Engineer: The target is a BON domain-containing protein from Paraburkholderia, possibly just one domain of it: MKKANLIMTAICSLLALGTASAWAQNQASDATASAPVTASAPLSPKAMRTANRLLAKDVRRALVKVKDLDSTNIVVSAKNGLILLGGTVPAGDQIQLAVTTAQGVSGVREVRNGLRIRAPGQ

The starting design is a 69-residue minibinder: SMYHFMKIFKQMLEDYLREPPSKEMLRILFLFMSQLEEEVDDQPLEDPEEKRIYEEIKELMAEIRRRSQ

Co-folded model of the target and the binder:
Amino acid sequence: MKKANLIMTAICSLLALGTASAWAQNQASDATASAPVTASAPLSPKAMRTANRLLAKDVRRALVKVKDLDSTNIVVSAKNGLILLGGTVPAGDQIQLAVTTAQGVSGVREVRNGLRIRAPGQ
Amino acid sequence: SMYHFMKIFKQMLEDYLREPPSKEMLRILFLFMSQLEEEVDDQPLEDPEEKRIYEEIKELMAEIRRRSQ
């Protein structure tokens, strides 16, 4: 029996456990929840552009390291944790590999796939 | 490099003029263009060939935008 089958659950305010005894954020029904969201100071527009540029570079570096991925025709853009992948790869399984690789980079919140399979003969 | 990024992005736009993009893909193209514009505003292009490619990208994007209305 898991956590009381909150599975349900549908209910709680956010929580899967609807009980007061664990006010401290407990329990993550989905086991994924605990993001330590604190009051970070907002970045200035220039700092945000710099952070976006650095994240795109980190994603590009991760893609280049993947042996079974031809990243030479992939472009990467980042904005506020959202990664856009564009360009082409030689085979469809490489699309998923690129997306999964980008998702694993620290700071990436979401990846949008704009990749296509390179046309035959290209 | 900015040149390499723009060459690939230009090819993407050309491909999508031949096959109209889905609404989701169109949104991705606009986001790419927005980010490119921010980068060029922040670090203006100096190489004439980069400037020419950027002008072509703007024209392709305007056409895609017009067709999506």
């Amino acid at each position: 029996m898991k956590k009381a089958n909150l599975i349900m659950t549908a209910i709680c305010s956010l929580l899967a456990l609807g009980t007061a005894s664990a006010w401290a954020q407990n329990q993550a029904s989905d086991a994924t929840a605990s993001a330590p969201v604190t009051a970070s100071a907002p970045l200035s527009p220039k700092a945000m552009r710099t952070a976006n540029r650095l994240l795109a570079k980190d994603v590009r570096r991760a893609l280049v390291k993947v042996k079974d991925l031809d990243s030479t025709n992939i472009v990467v853009s980042a904005k506020n944790g959202l990664i856009l992948l564009g360009g082409t790869v030689p085979a469809g399984d490489q699309i998923q590999l690129a997306v999964t690789t980008a998702q694993g980079v620290s700071g990436v919140r979401e990846v949008r796939n704009g990749l296509r399979i390179r046309a035959p003969g290209q | 490099s900015m040149y390499h990024f723009m060459k690939i992005f230009k090819q993407m736009l050309e491909d999508y003029l031949r096959e109209p993009p889905s609404k989701e893909m169109l949104r991705i193209l606009f986001l790419f263009m927005s980010q490119l514009e921010e980068e060029v505003d922040d670090q203006p292009l100096e190489d004439p060939e980069e400037k020419r490619i950027y002008e072509e990208i703007k024209e392709l994007m305007a056409e895609i935008r017009r067709r999506s209305q």

What does the site look like?

Analyst: Every structure and outcome here comes from computation, not experiment. The target offers a strand surface including Val75, Ser77, Leu84 and Gly86, bordered by Arg53, Lys79, Arg112 and Arg116. The binder covers it with two helices. Each candidate is compared with the incumbent, the best design so far.

Engineer: A colleague expects the binder edits M25H and F32Y together to weaken binding. Do the predictions agree?

Analyst: Yes, by a large margin, and no reliable pose emerges. On helix 2, Met25 rested on target Gly114, and Phe32 covered target Val75, Ser77, Leu84, Leu85 and Gly86. Tyrosine's hydroxyl may be hard to bury there, but the histidine could also be responsible.

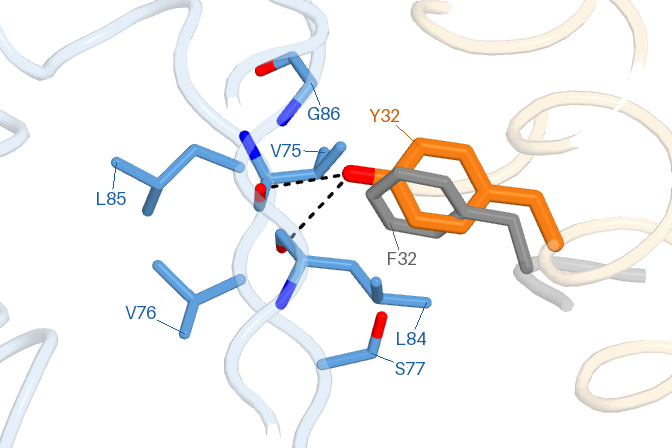
F32Y beside target Val75, Ser77, Leu84 and Gly86, with the old side chain gray, the new one orange and target residues blue. Dashes in these pictures mark polar contacts in a single prediction; some don't hold up in repeat predictions, and the text doesn't count them.

Engineer: Tighter or looser after F5L with I28P?

Analyst: Far looser, as modelled, with no dependable placement. Binder Phe5, on helix 1, lay against target Val75, and Ile28 against target Arg112 and Gly114. Proline could disrupt helix 2, though the edits aren't separated.

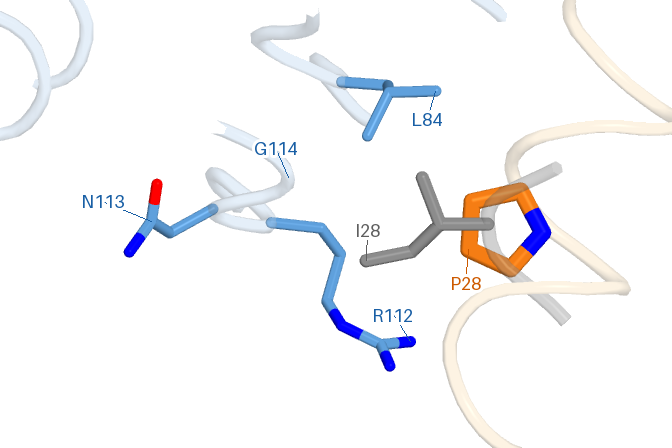
I28P with target Leu84, Arg112, Asn113 and Gly114.

Engineer: Up, down or flat for L31E with F32P?

Analyst: Predicted binding is sharply down, and the pose is uncertain. Binder Leu31 touched target Leu84, next to Phe32's patch. A charge against a hydrophobic surface and a mid-helix proline are both plausible causes.

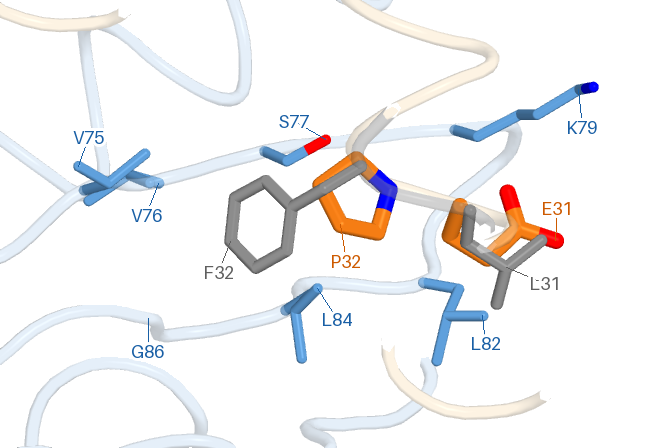
L31E and F32P with target Val75, Ser77, Lys79 and Leu84.

Engineer: Does L31T with E38N hurt or help?

Analyst: It hurts predicted binding greatly. Binder Thr31 still reaches target Leu84, but position 38, further along helix 2, trades a salt bridge with target Lys79 for packing on Arg49. The binder shifts, and its Ile28 leaves target Arg112. Less hydrophobic bulk and the lost charge may both matter.

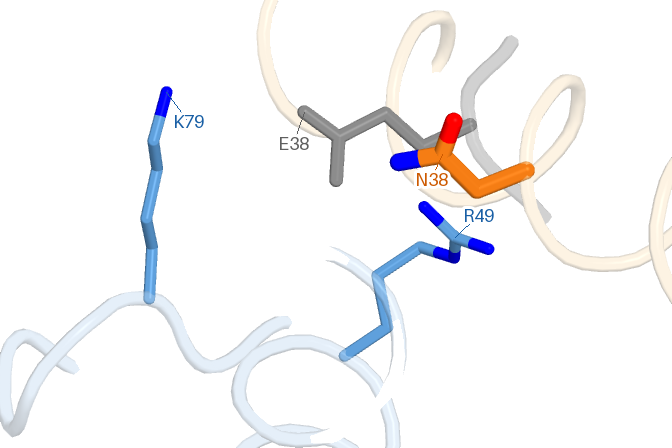
E38N with target Arg49 and Lys79.

Engineer: What is the impact of I28Q with Q35L?

Analyst: Computed binding strength decreases. Binder Gln28 only grazes the region Ile28 packed against. On the same helix, Leu35 leans on target Lys79 but cannot make Gln35's hydrogen bond to the target's Ala78 backbone. In the altered pose, binder Tyr16 loses target Arg116, while Glu38 gains target Arg49. Either edit may be a polarity mismatch.

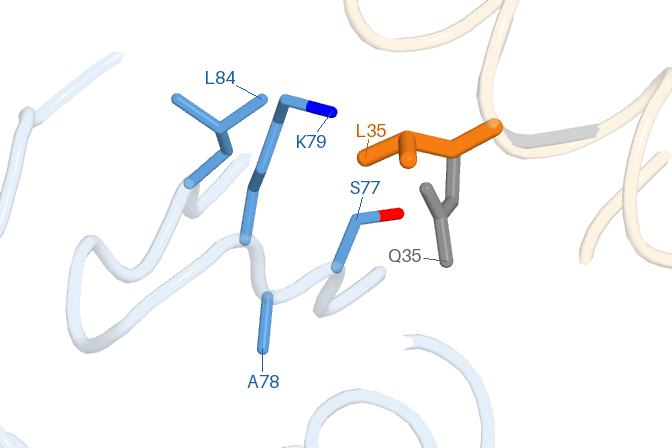
Q35L with target Ser77, Ala78, Lys79 and Leu84, the old binder overlaid on the new pose.

Engineer: My colleague suspects E39D binds more poorly than the incumbent. Is that so?

Analyst: No, predicted binding is comparable. The shorter acid on helix 2 keeps the salt bridge with target Arg53, and as the pose adjusts, binder Glu38 meets target Arg49. Either length seems to serve.

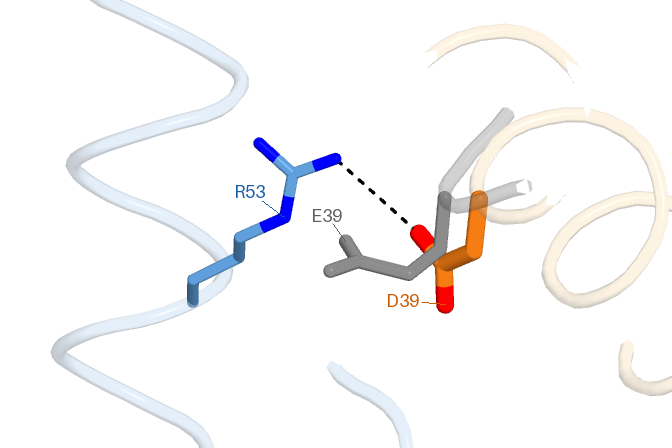
E39D with target Arg53.

Engineer: Does F5M tighten or loosen things?

Analyst: It loosens predicted binding. Binder Met5 still contacts target Val75, in a shifted pose. A flexible chain presumably covers that valine less well than a broad, rigid ring.

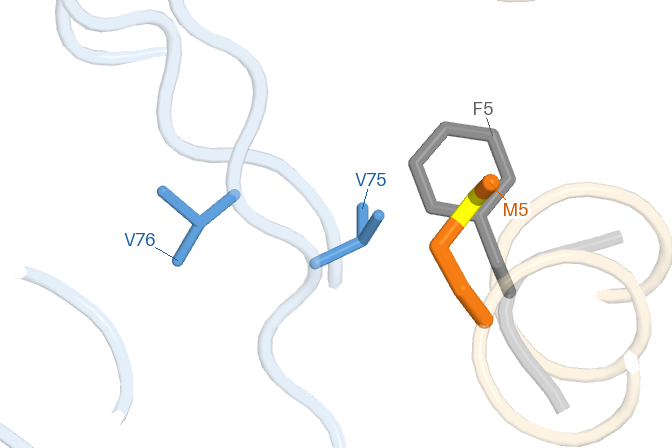
F5M with target Val75 and Val76.

Engineer: Which way does F5L with I8F go?

Analyst: Far down in the predictions, without a trustworthy pose. Binder Phe5 and Ile8, a helical turn apart, shared target Val75, and Ile8 also touched Asn73. Moving the ring from 5 to 8 may spoil that fit, though neither edit is tested alone.

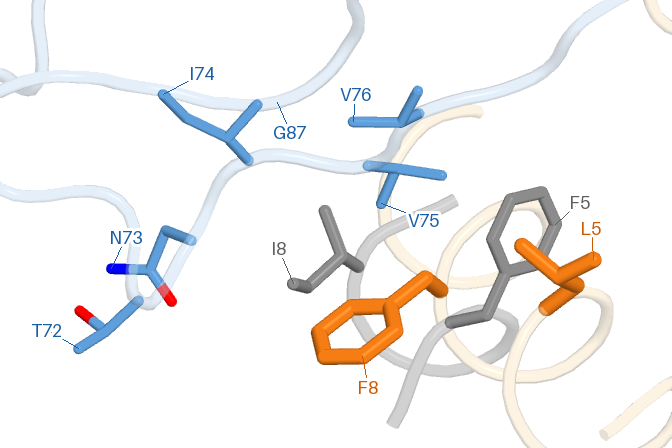
F5L and I8F with target Thr72, Asn73, Val75 and Gly87.

Engineer: Is F32V a help or a hindrance?

Analyst: A large hindrance to modelled binding. Where binder Phe32 spanned two strands, valine merely brushes target Ser77 and Leu84. The binder moves, breaking its Glu38 and Asp42 salt bridges to target Lys79 and Arg53. Glycine has no side chain, so the ring probably fills the space over target Gly86 and steadies the whole pose.

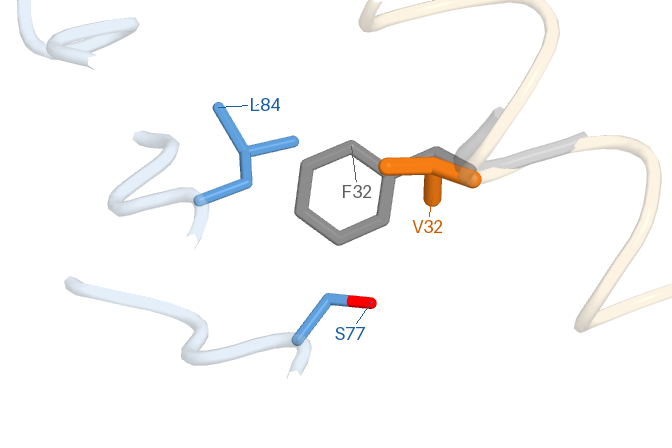
F32V with target Ser77 and Leu84, the old binder superimposed on the new pose.

Engineer: How do F5V and L31W together affect binding strength?

Analyst: It is predicted to fall steeply. Binder Val5 hardly reaches target Val75, while Trp31 contacts target Lys79 as well as Leu84. Binder Ile28 slides from target Arg112 to Leu84, and Glu38 loses its bridge to Lys79. Too little bulk at 5, too much at 31, or both could explain it.

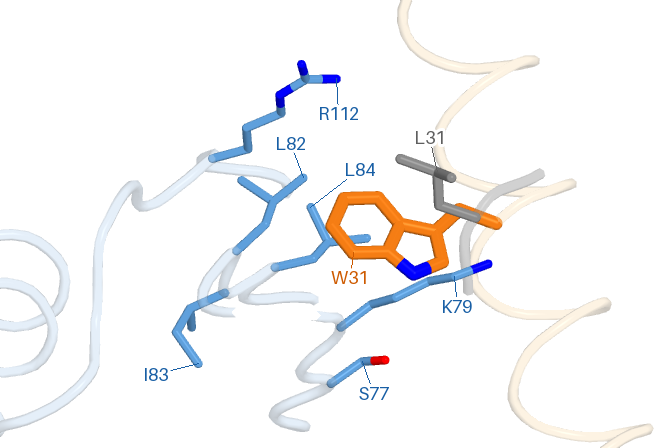
L31W with target Ser77, Lys79, Leu82, Leu84 and Arg112.

Engineer: Would my colleague be right to expect weaker binding from R27W?

Analyst: No, computed binding is about the same. Binder Arg27, on helix 2, sat near the like charge of target Arg112, whereas tryptophan makes no lasting contact. The pose moves and binder Ile28 loses Arg112, perhaps offsetting any relief from repulsion.

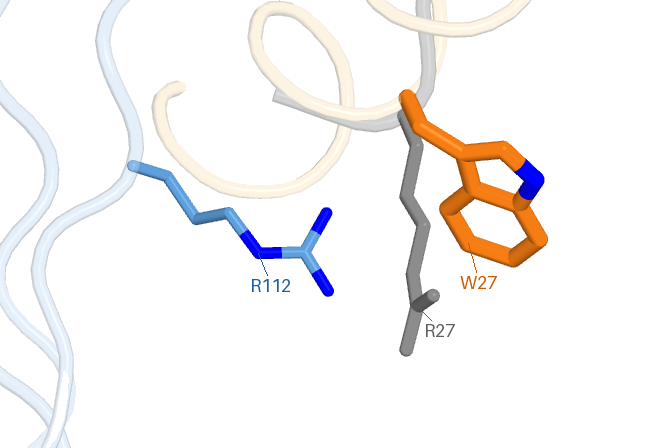
R27W with target Arg112.

Engineer: Tighter or looser with H4R and S68N?

Analyst: Tighter, as predicted, and this candidate becomes the incumbent. On helix 1, binder His4 hydrogen-bonded to the target's Thr72 backbone. Arg4 bonds to the backbone at Ser71, Thr72 and Ile74, despite the nearby positive charge of target Arg60. The pose shifts, bringing binder Asp42 against target Arg49. Position 68, on helix 3, has no steady contact either way, so arginine's reach and multiple donors are the likelier explanation, though unconfirmed.

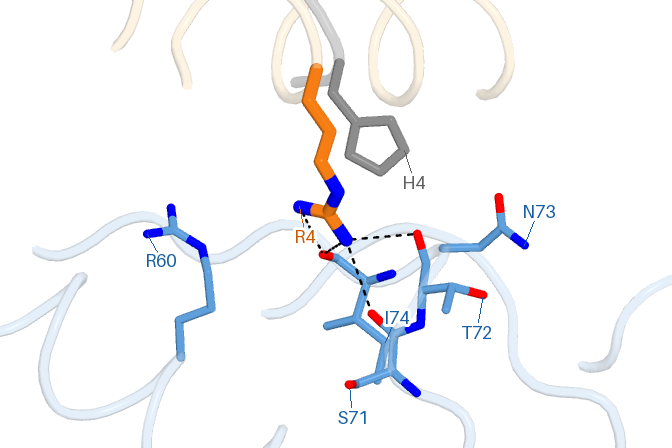
H4R with target Arg60, Ser71, Thr72 and Ile74.

Engineer: From that incumbent, is R27E up, down or flat?

Analyst: Flat, by the predictions. Binder Glu27 replaces a like-charge pairing with a salt bridge to target Arg112. The contacts don't explain the lack of gain, although exposed salt bridges often add little because water competes for both partners.

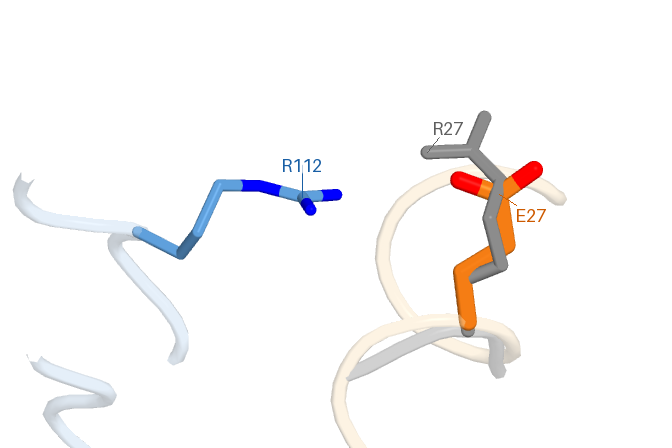
R27E with target Arg112.

Engineer: Does F5K with Q35E help or hurt?

Analyst: It hurts modelled binding. Binder Lys5 still lies on target Val75. In this incumbent, Gln35 hydrogen-bonds to target Ser77 and rests on Lys79; Glu35 drops that bond and adds a salt bridge to Lys79. Binder Glu38 gains target Arg49, but Glu39 loses its bridge to Arg53. Losing the ring may contribute, as with F5M, but the edits can't be disentangled.

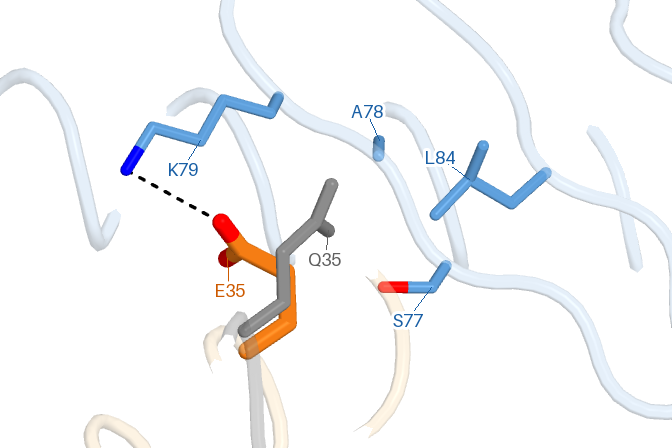
Q35E with target Ser77, Ala78, Lys79 and Leu84.

Engineer: What effect does E24Q have?

Analyst: Predicted binding strength is essentially unchanged. Binder Glu24, on helix 2, formed a salt bridge with target Arg112, and glutamine holds no steady contact. As at position 27, pairing with that arginine seems to be worth little.

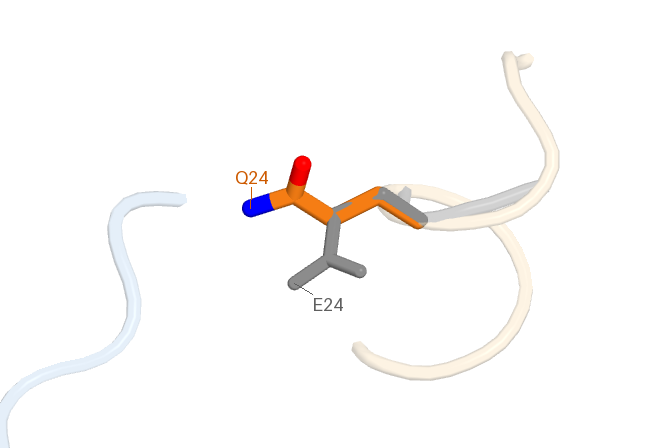
E24Q, with the old binder overlaid on the new pose and no target residue near enough to draw.

Engineer: My colleague thinks Q35N binds less well than the incumbent. What is your view?

Analyst: It is predicted to bind more strongly, and it becomes the incumbent. Binder Asn35 keeps both the hydrogen bond to target Ser77 and the packing on Lys79, so the contacts alone don't explain the gain. The shorter amide may give up less flexibility on binding.

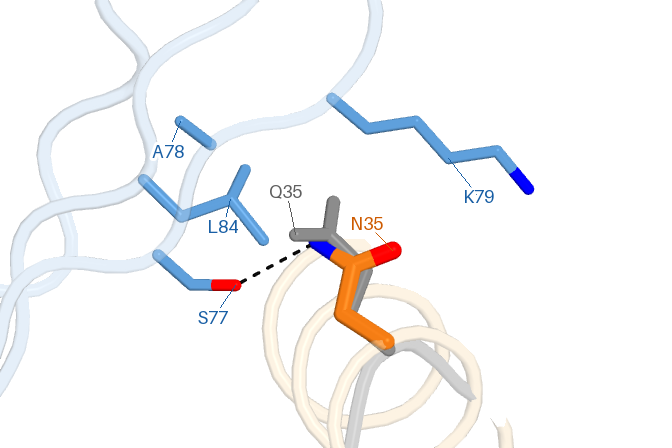
Q35N with target Ser77, Ala78, Lys79 and Leu84.

Engineer: Which design is best overall?

Analyst: The one carrying H4R, S68N and Q35N, predicted to bind far better than the start, with a confidently modelled interface: SMYRFMKIFKQMLEDYLREPPSKEMLRILFLFMSNLEEEVDDQPLEDPEEKRIYEEIKELMAEIRRRNQ

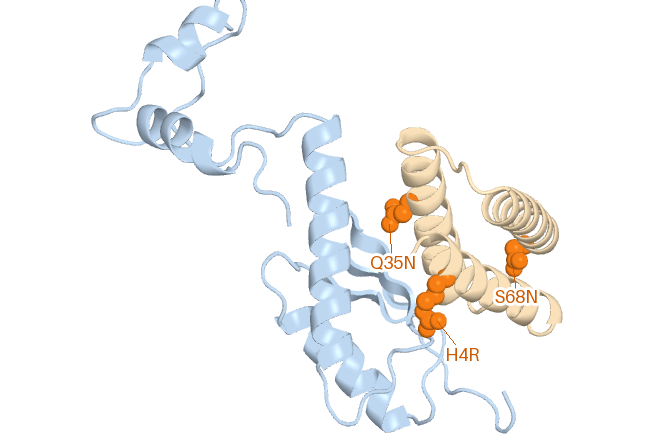
The whole final complex, with the target pale blue, the binder pale orange and side chains that differ from the start as orange spheres.

Engineer: So what does this target want from a binder?

Analyst: The predictions favor a hydrophobic center with aromatic rings at binder 32, over the target's Val75, Leu84 and Gly86, and at binder 5, against Val75. Binder Ile8, Met25, Ile28 and Leu31 surround them, though they change only in paired edits. Met12, over target Gly86 and Gly87, and Asp15 and Tyr16, at target Arg116, go untested.

At the edges, they favor a short neutral amide at binder 35 for target Ser77, and probably arginine at 4, although in the final model it retains only its bond to the Thr72 backbone. Acids at binder 38, 39 and 42 meet the target's Lys79, Arg53 and Arg49, with either acid acceptable at 39. Charge at 24 and 27 seems to matter little.

The predictions argue against shrinking either ring, and, less conclusively, against proline in helix 2 or polar residues in the hydrophobic center.